# Exploring a nanobody's interface with ferrous iron transport protein A

The surface covered by this nanobody centred on strands bearing leucine, valine, isoleucine and alanine. A loop presented a proline and a leucine side by side, while neighbouring helices and loops mixed charged and nonpolar side chains. The target was ferrous iron transport protein A from Chloroflexota.

Target sequence: MMTGQTTLDQLQPGVKARVISLANTGTERRRFMDLGILPGARIEVELQNPLGDPTAYRIRGAVIALRREQANQIAITMEEETERQ

Starting nanobody: QLQLVESGGGLVQAGGSMRLSCAASGSVSNDFSGWHRQAPGKQRELVAAIRDGKTKYDDSVKGRFTISRDNTKNTVYLQMNSLKVEDTAVYYCARIVIDGGDGDLYWGQGTQVTVSS

Predicted complex (target, then binder):
């Protein structure tokens, strides 16, 4: 396990995570923050695309789909898995 | 706002064929299309997915089901052949559409497929 930090694109279904920081810039960063992707926010996978990207994530009850190049700029810490799917 | 309209379900005898359709009411980029199903008492599971002409199938349907897309009609199809009783489920289409930097996940309301012996 890395030091407890990874990027959002590595998050698997059934694992809960919290946002640490965003490396995204410009309008993308502003948009993501407006959607609630902020330090401390909980985030989880809603639908994983078996053909690669995009992946849908749930944050504060809203669902947003991101490409890997967007998600890999969002640092997260994974919380210990509490349930199996 | 995108709406998905599923059609084509119903009752069919084992060994038969059926084609499901999922028409989208809006026109946006289409970065994922898929069919999922949920049998009574079971979790929703992926059946087939398509993106940019590449496809993936659950092992239980490989060789029997074919997913396809008609871009001129903005419609995704699931051709189901050699149907088995085990294929009985509510079938849902799903689409992920990315527009303007981030995307949305849409689900249809579901269509019942019942395979009788």
């Amino acid at each position: 396990m890395m030091t407890g930090q990874t990027t959002l694109d590595q998050l698997q279904p059934g694992v809960k995570a919290r946002v640490i920081s965003l490396a995204n810039t410009g309008t993308e960063r502003r948009r993501f923050m407006d959607l609630g992707i902020l330090p401390g926010a909980r985030i989880e996978v809603e639908l994983q695309n078996p053909l690669g990207d995009p992946t849908a994530y749930r944050i504060r009850g809203a669902v947003i789909a991101l490409r890997r190049e967007q998600a890999n700029q969002i640092a997260i810490t994974m919380e210990e898995e509490t349930e199996r799917q | 706002q995108l709406q998905l309209v599923e059609s084509g379900g119903g009752l069919v005898q084992a060994g038969g064929s059926m084609r499901l359709s999922c028409a989208a009411s809006g026109s946006v980029s289409n970065d994922f299309s898929g069919w999922h199903r949920q049998a009574p008492g079971k979790q929703r599971e992926l059946v087939a997915a398509i993106r940019d002409g590449k496809t993936k199938y659950d092992d239980s349907v490989k060789g029997r089901f074919t997913i396809s897309r008609d871009n001129t009609k903005n419609t995704v199809y699931l051709q189901m052949n050699s149907l088995k009783v085990e294929d009985t489920a509510v079938y849902y289409c799903a689409r992920i559409v990315i527009d303007g930097g981030d995307g949305d996940l849409y689900w249809g309301q579901g269509t019942q497929v019942t395979v009788s012996s």

All structures and binding outcomes described here were predicted by computer, and none was measured. Residues are numbered sequentially along each chain, not by an antibody scheme.

The starting binder used all three of its binding loops, CDR1 to CDR3, and some framework residues. In each round, a script made substitutions in the reference, meaning the best design up to that point. They were carried forward only if the variant ranked higher.

## Round 1: Arg51Tyr

Arg51, in the binder's CDR2, hydrogen-bonded to the backbone of target Asp53. With tyrosine there, predicted affinity was about the same, and arginine stayed. The ring rested against target Leu51, Asp53 and Pro54, but binder Asp31 lost its salt bridge to target Arg67. New packing may have balanced the lost polar contacts.

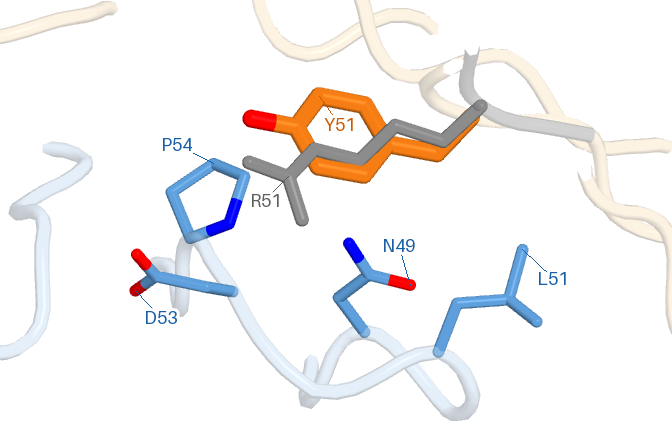
Arg51Tyr near target Leu51, Asp53 and Pro54, with the old side chain gray, the new one orange and target residues blue. These views use one predicted model apiece and draw its polar contacts as dashes; the discussion ignores those that don't recur across predictions.

## Round 2: Asp104Ile

Isoleucine replaced CDR3's Asp104, which only grazed target Ala65. The variant ranked lower and could not be placed reliably on the target. So faint an original contact does not explain the loss.

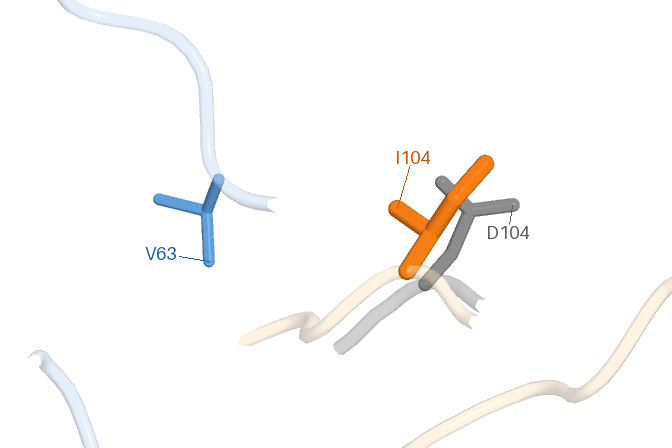
Asp104Ile beside target Val63.

## Round 3: Gly103Ala

The backbone of Gly103, in CDR3, hydrogen-bonded to the backbone of target Ala65. Alanine added just a methyl group. Predicted affinity was much lower, and the binding geometry became uncertain. Glycine can adopt backbone angles that strain other residues, and this close approach to a target strand may have required them.

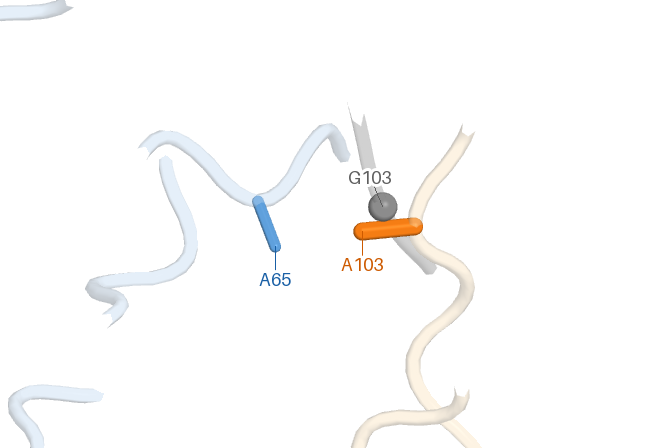
Gly103Ala beside target Ala65.

## Round 4: Arg51Phe + Leu105Ser

Phenylalanine replaced binder Arg51, the partner of target Asp53, while serine replaced CDR3's Leu105, which nestled against target Leu47, Ala56 and Val63. The pair ranked far lower, with no dependable bound structure. A small polar serine would probably cover that nonpolar patch poorly, but neither substitution was tested alone.

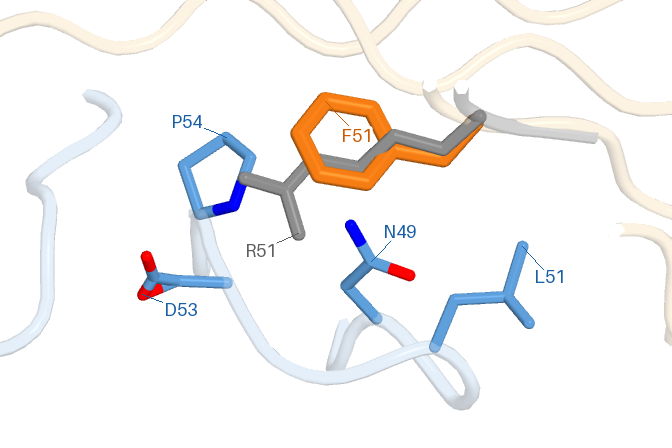
Arg51Phe, overlaid on the earlier design's pose, near target Leu51, Asp53 and Pro54.

## Round 5: Ile96Leu

Ile96 in CDR3 touched target Leu47 and Pro54. Its isomer leucine was expected to reduce affinity, and the new contacts could not be established. The two are similarly hydrophobic but branch at different carbons, which suggests that shape mattered here.

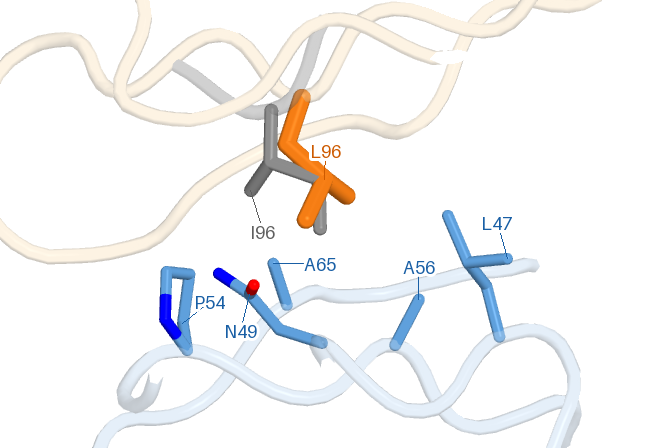
Ile96Leu among target Leu47, Pro54 and Ala65.

## Round 6: Gly103Trp

Tryptophan, the largest residue, took the place of the binder glycine that paired with target Ala65. This design ranked far lower and had no clear placement. The bulky ring may have kept the two backbones apart, or the loop may simply have needed glycine's flexibility.

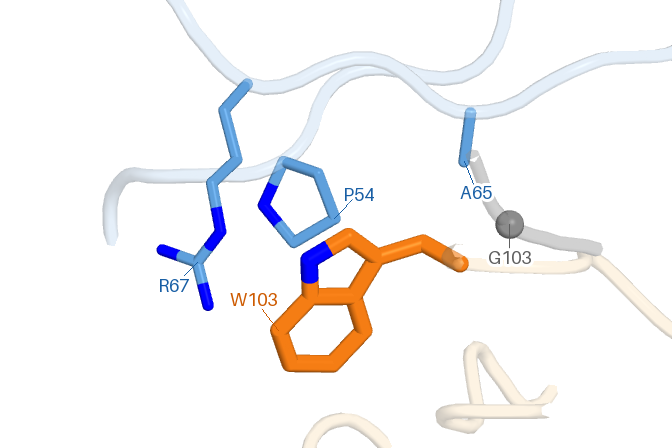
Gly103Trp near target Pro54, Ala65 and Arg67.

## Round 7: Gly103Phe

The same glycine, with its backbone bond to target Ala65, next became phenylalanine. Predicted affinity was lower, and the complex was again uncertain. The penalty was milder than alanine's, so it did not track size, and losing glycine itself seems the likelier cause.

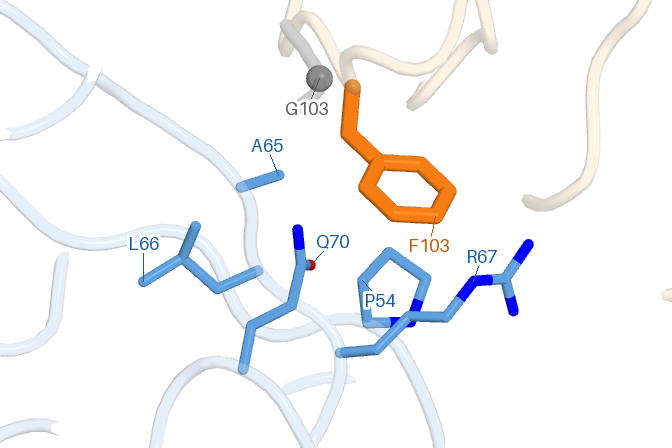
Gly103Phe near target Pro54, Ala65, Leu66 and Arg67.

## Round 8: Lys54Trp

Lys54 in CDR2, which just brushed target Leu51, became tryptophan. The substitution was expected to reduce affinity sharply and left the binder's position in doubt. Lysine's marginal contact offers no clear explanation.

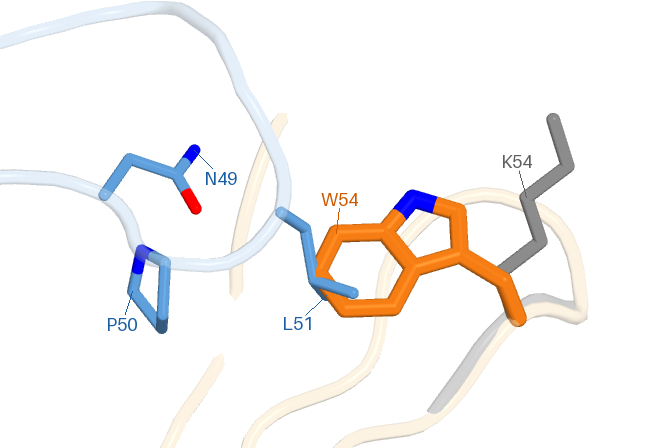
Lys54Trp, overlaid on the earlier design's pose, near target Asn49, Pro50 and Leu51.

## Round 9: Ala49Arg

Ala49 in CDR2 sat against target Leu51. With arginine in its place, the design ranked far lower, and no trustworthy arrangement emerged. A long, charged side chain probably fitted badly where a methyl group had met a leucine.

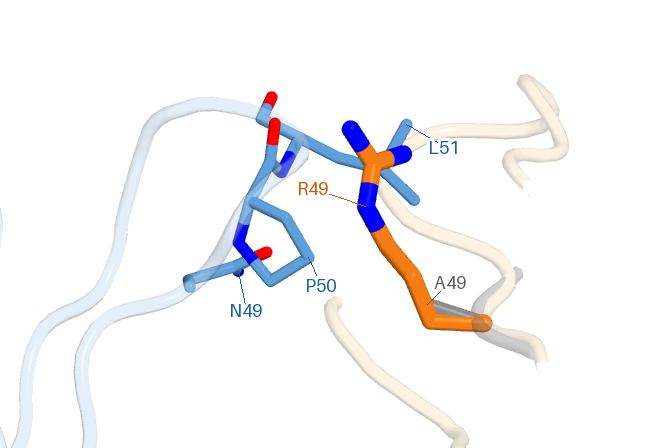
Ala49Arg, overlaid on the earlier design's pose, near target Asn49, Pro50 and Leu51.

## Round 10: Gly103Tyr + Leu105Val

Tyrosine replaced binder Gly103 opposite target Ala65, and valine shortened binder Leu105, which reached target Leu47, Ala56 and Val63. Predicted affinity was far lower, with the interface unresolved. The earlier Gly103 variants suggest that losing glycine could have been enough, so valine's share is unknown.

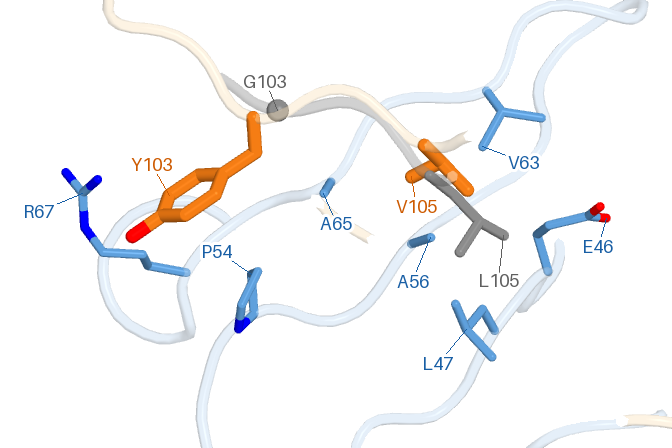
Gly103Tyr + Leu105Val with target Leu47, Ala56, Val63 and Ala65.

## Round 11: Ile96Asn

Binder Ile96, lying against target Leu47 and Pro54, was changed to asparagine. The variant ranked much lower and lacked a reliable binding geometry. Burying an amide without hydrogen-bond partners is costly, which may be why asparagine fared worse than leucine.

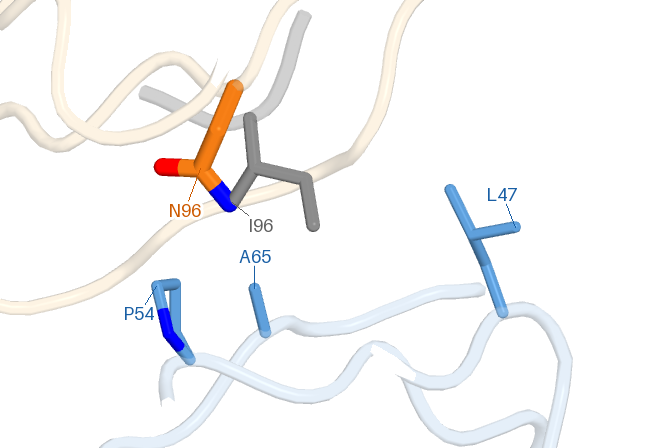
Ile96Asn, overlaid on the earlier design's pose, near target Leu47, Pro54 and Ala65.

## Round 12: Lys56Phe

Lys56 in CDR2 lay along target Pro50 and Leu51. Phenylalanine here was expected to enhance affinity, and this design became the reference. The ring touched the same two residues. It probably offered them a broader nonpolar face, without a charge that needed to stay in water.

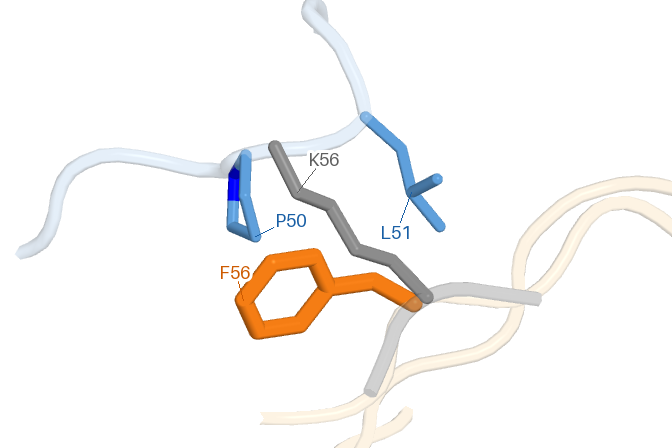
Lys56Phe beside target Pro50 and Leu51.

## Round 13: Gly103Ala

In the new reference, binder Gly103 still bonded to the backbone of target Ala65, and alanine was tried again. It ranked far lower, with no convincing placement. The gain in CDR2 apparently did not relax the need for glycine in CDR3.

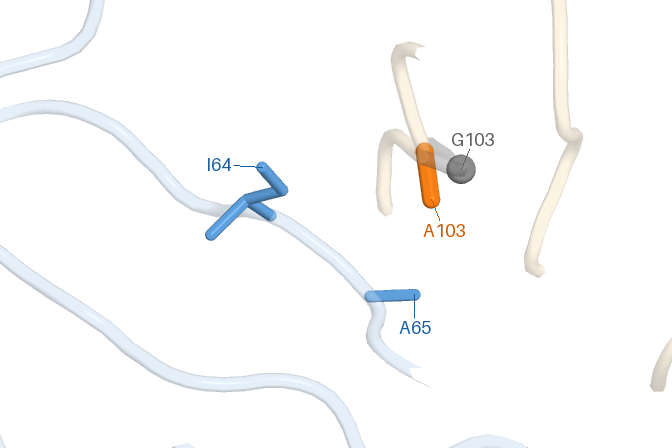
Gly103Ala beside target Ile64 and Ala65.

## Round 14: Asp102Val

Asp102 in CDR3 formed a salt bridge with target Arg31 and also touched target Phe32 and Ile64. With valine, predicted affinity was higher, and the substitution was kept.

Val102 contacted target Arg31, Phe32, Leu35 and Leu66. The gain came despite the lost salt bridge and a new close approach between two positive residues, binder Arg51 and target Arg67. The site around position 102 was largely nonpolar, so burying valine was probably worth more than the charge pair.

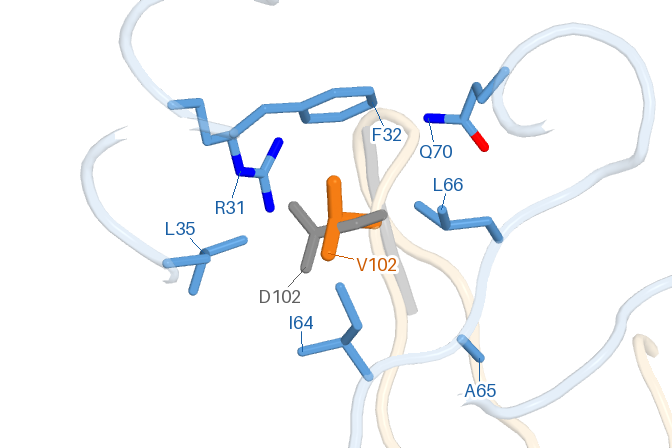
Asp102Val among target Arg31, Phe32, Leu35, Ile64 and Leu66.

## Round 15: Phe56Leu

Leucine replaced binder Phe56, which covered target Pro50 and Leu51. The design ranked far lower, although leucine still touched both. Hydrophobicity alone therefore seems insufficient to explain phenylalanine's advantage over lysine. A flat aromatic face, which often stacks well on proline, may have been the important feature.

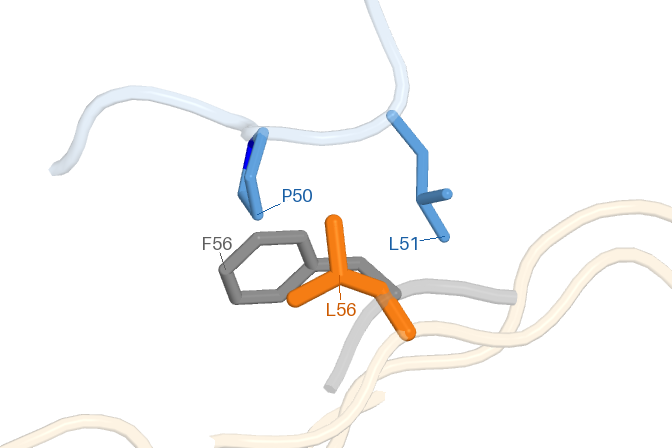
Phe56Leu beside target Pro50 and Leu51.

## Round 16: Gly101Tyr

Gly101 in CDR3 hydrogen-bonded through its backbone to target Gln70. The tyrosine variant ranked higher and became the reference. Its ring leaned on target Glu28 in place of that bond, and binder Gly100 gained a backbone hydrogen bond to target Arg67. Either the added packing or a shift in the loop could have helped.

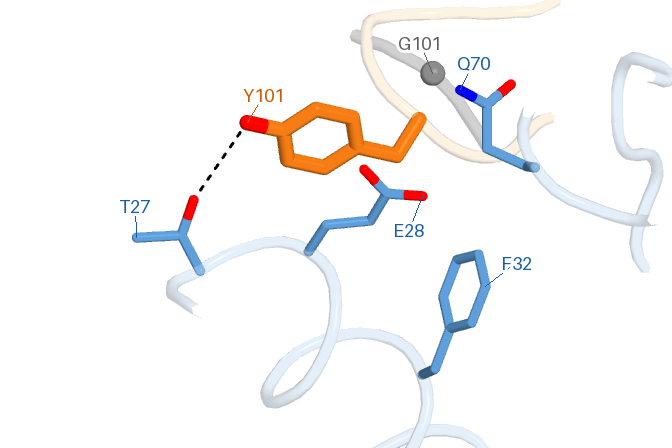
Gly101Tyr near target Glu28, Phe32 and Gln70.

## Round 17: Tyr101Gly + Leu105Thr

Binder Tyr101, against target Glu28, reverted to glycine, while threonine replaced binder Leu105 over target Leu47, Ala56 and Val63. Together they were expected to reduce affinity greatly, and the bound structure was uncertain. The shorter, more polar threonine may have suited that patch poorly, but its effect was not separated from the reversion's.

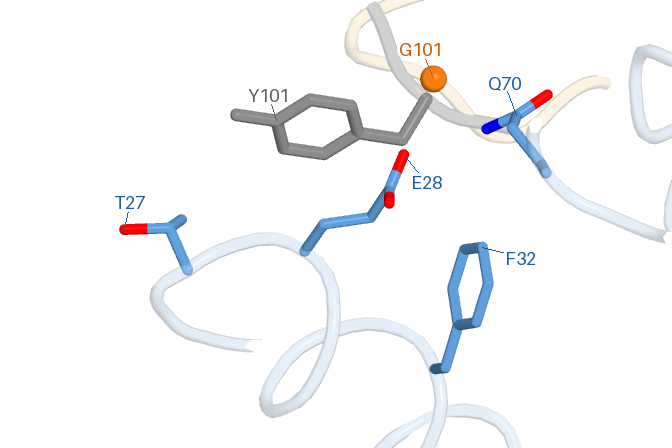
Tyr101Gly near target Thr27, Glu28, Phe32 and Gln70.

## Round 18: Ile50Val + Arg51Ala

Two CDR2 residues were trimmed: Ile50, which scarcely reached target Leu51, and Arg51, which lay against target Asp53 and bonded to its backbone. Predicted affinity was higher, and both substitutions were carried forward.

Val50 remained peripheral, while Ala51 met target Leu51. Binder Phe32, Lys54 and Trp107 gained contacts with target Pro54, Leu51 and Leu47, respectively. Binder His36 lost touch with target Leu47, as did binder Ile98 with target Leu66. Removing the arginine may have eased repulsion from target Arg67 and let the interface resettle, though neither substitution can be credited alone.

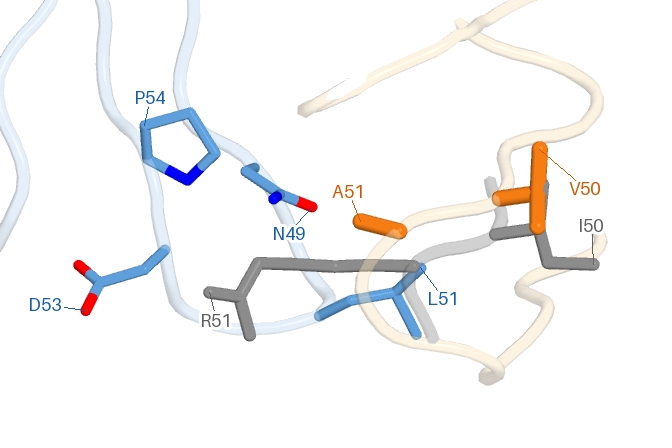
Ile50Val + Arg51Ala near target Leu51, Asp53 and Pro54.

## Round 19: Tyr101Gly

Binder Tyr101, still resting on target Glu28, reverted to glycine on its own. The ranking was essentially unchanged, so the reference kept tyrosine. Glycine only skimmed target Ala65, Leu66 and Gln70. Binder Asp52 gained a salt bridge to target Arg67 but approached the like-charged target Asp53, and binder Asp31 lost contact with target Pro54.

Tyrosine's earlier benefit seems to have depended on the surrounding design. The result also casts suspicion on Leu105Thr in round 17, although that round used a different reference.

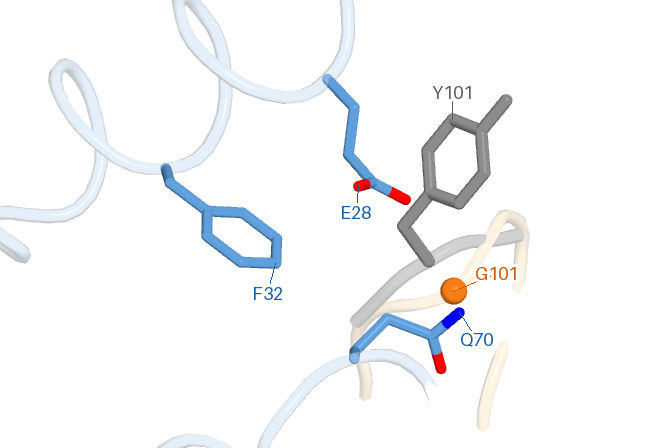
Tyr101Gly near target Glu28, Phe32 and Gln70.

## The final design: Ile50Val + Arg51Ala + Lys56Phe + Gly101Tyr + Asp102Val

The best design overall came from round 18. It ranked far higher than the starting nanobody, and its interface was predicted with confidence.

Final sequence: QLQLVESGGGLVQAGGSMRLSCAASGSVSNDFSGWHRQAPGKQRELVAAVADGKTFYDDSVKGRFTISRDNTKNTVYLQMNSLKVEDTAVYYCARIVIDGYVGDLYWGQGTQVTVSS

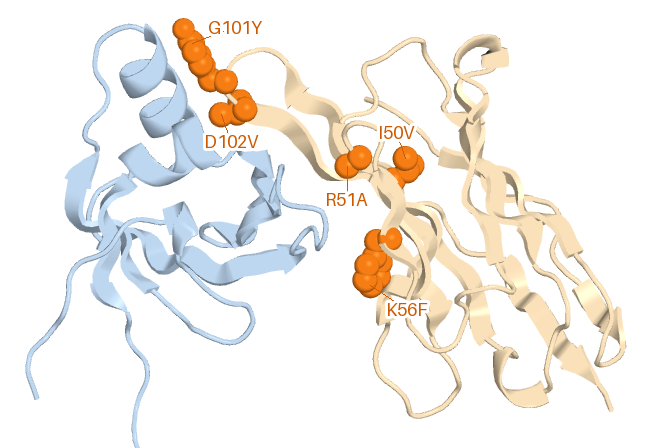
The whole final complex, with the target pale blue, the binder pale orange and side chains that differ from the start shown as orange spheres.

## What this target wants from a binder

The predictions favored well-fitted nonpolar contacts around a backbone hydrogen bond. In CDR3, that meant glycine at 103 to pair with target Ala65, isoleucine at 96 against target Pro54, and valine over aspartate at 102, facing target Phe32, Leu35, Ile64 and Leu66. Binder Leu105, over target Leu47, Ala56 and Val63, also looked worth keeping, although it was only changed alongside other residues. Tyrosine at binder position 101 helped in one setting and was dispensable in another.

Opposite target Pro50 and Leu51, the predictions favored a CDR2 with an aromatic ring at 56, alanine at 49, and the smaller pair Val50 and Ala51. They disfavored every side chain tried at binder position 103, leucine or asparagine at 96, leucine at 56 and arginine at 49. Adding hydrophobic bulk at the fringe, at binder positions 54 and 104, also lowered predicted affinity, so nonpolar side chains seemed useful only where their shape matched the target.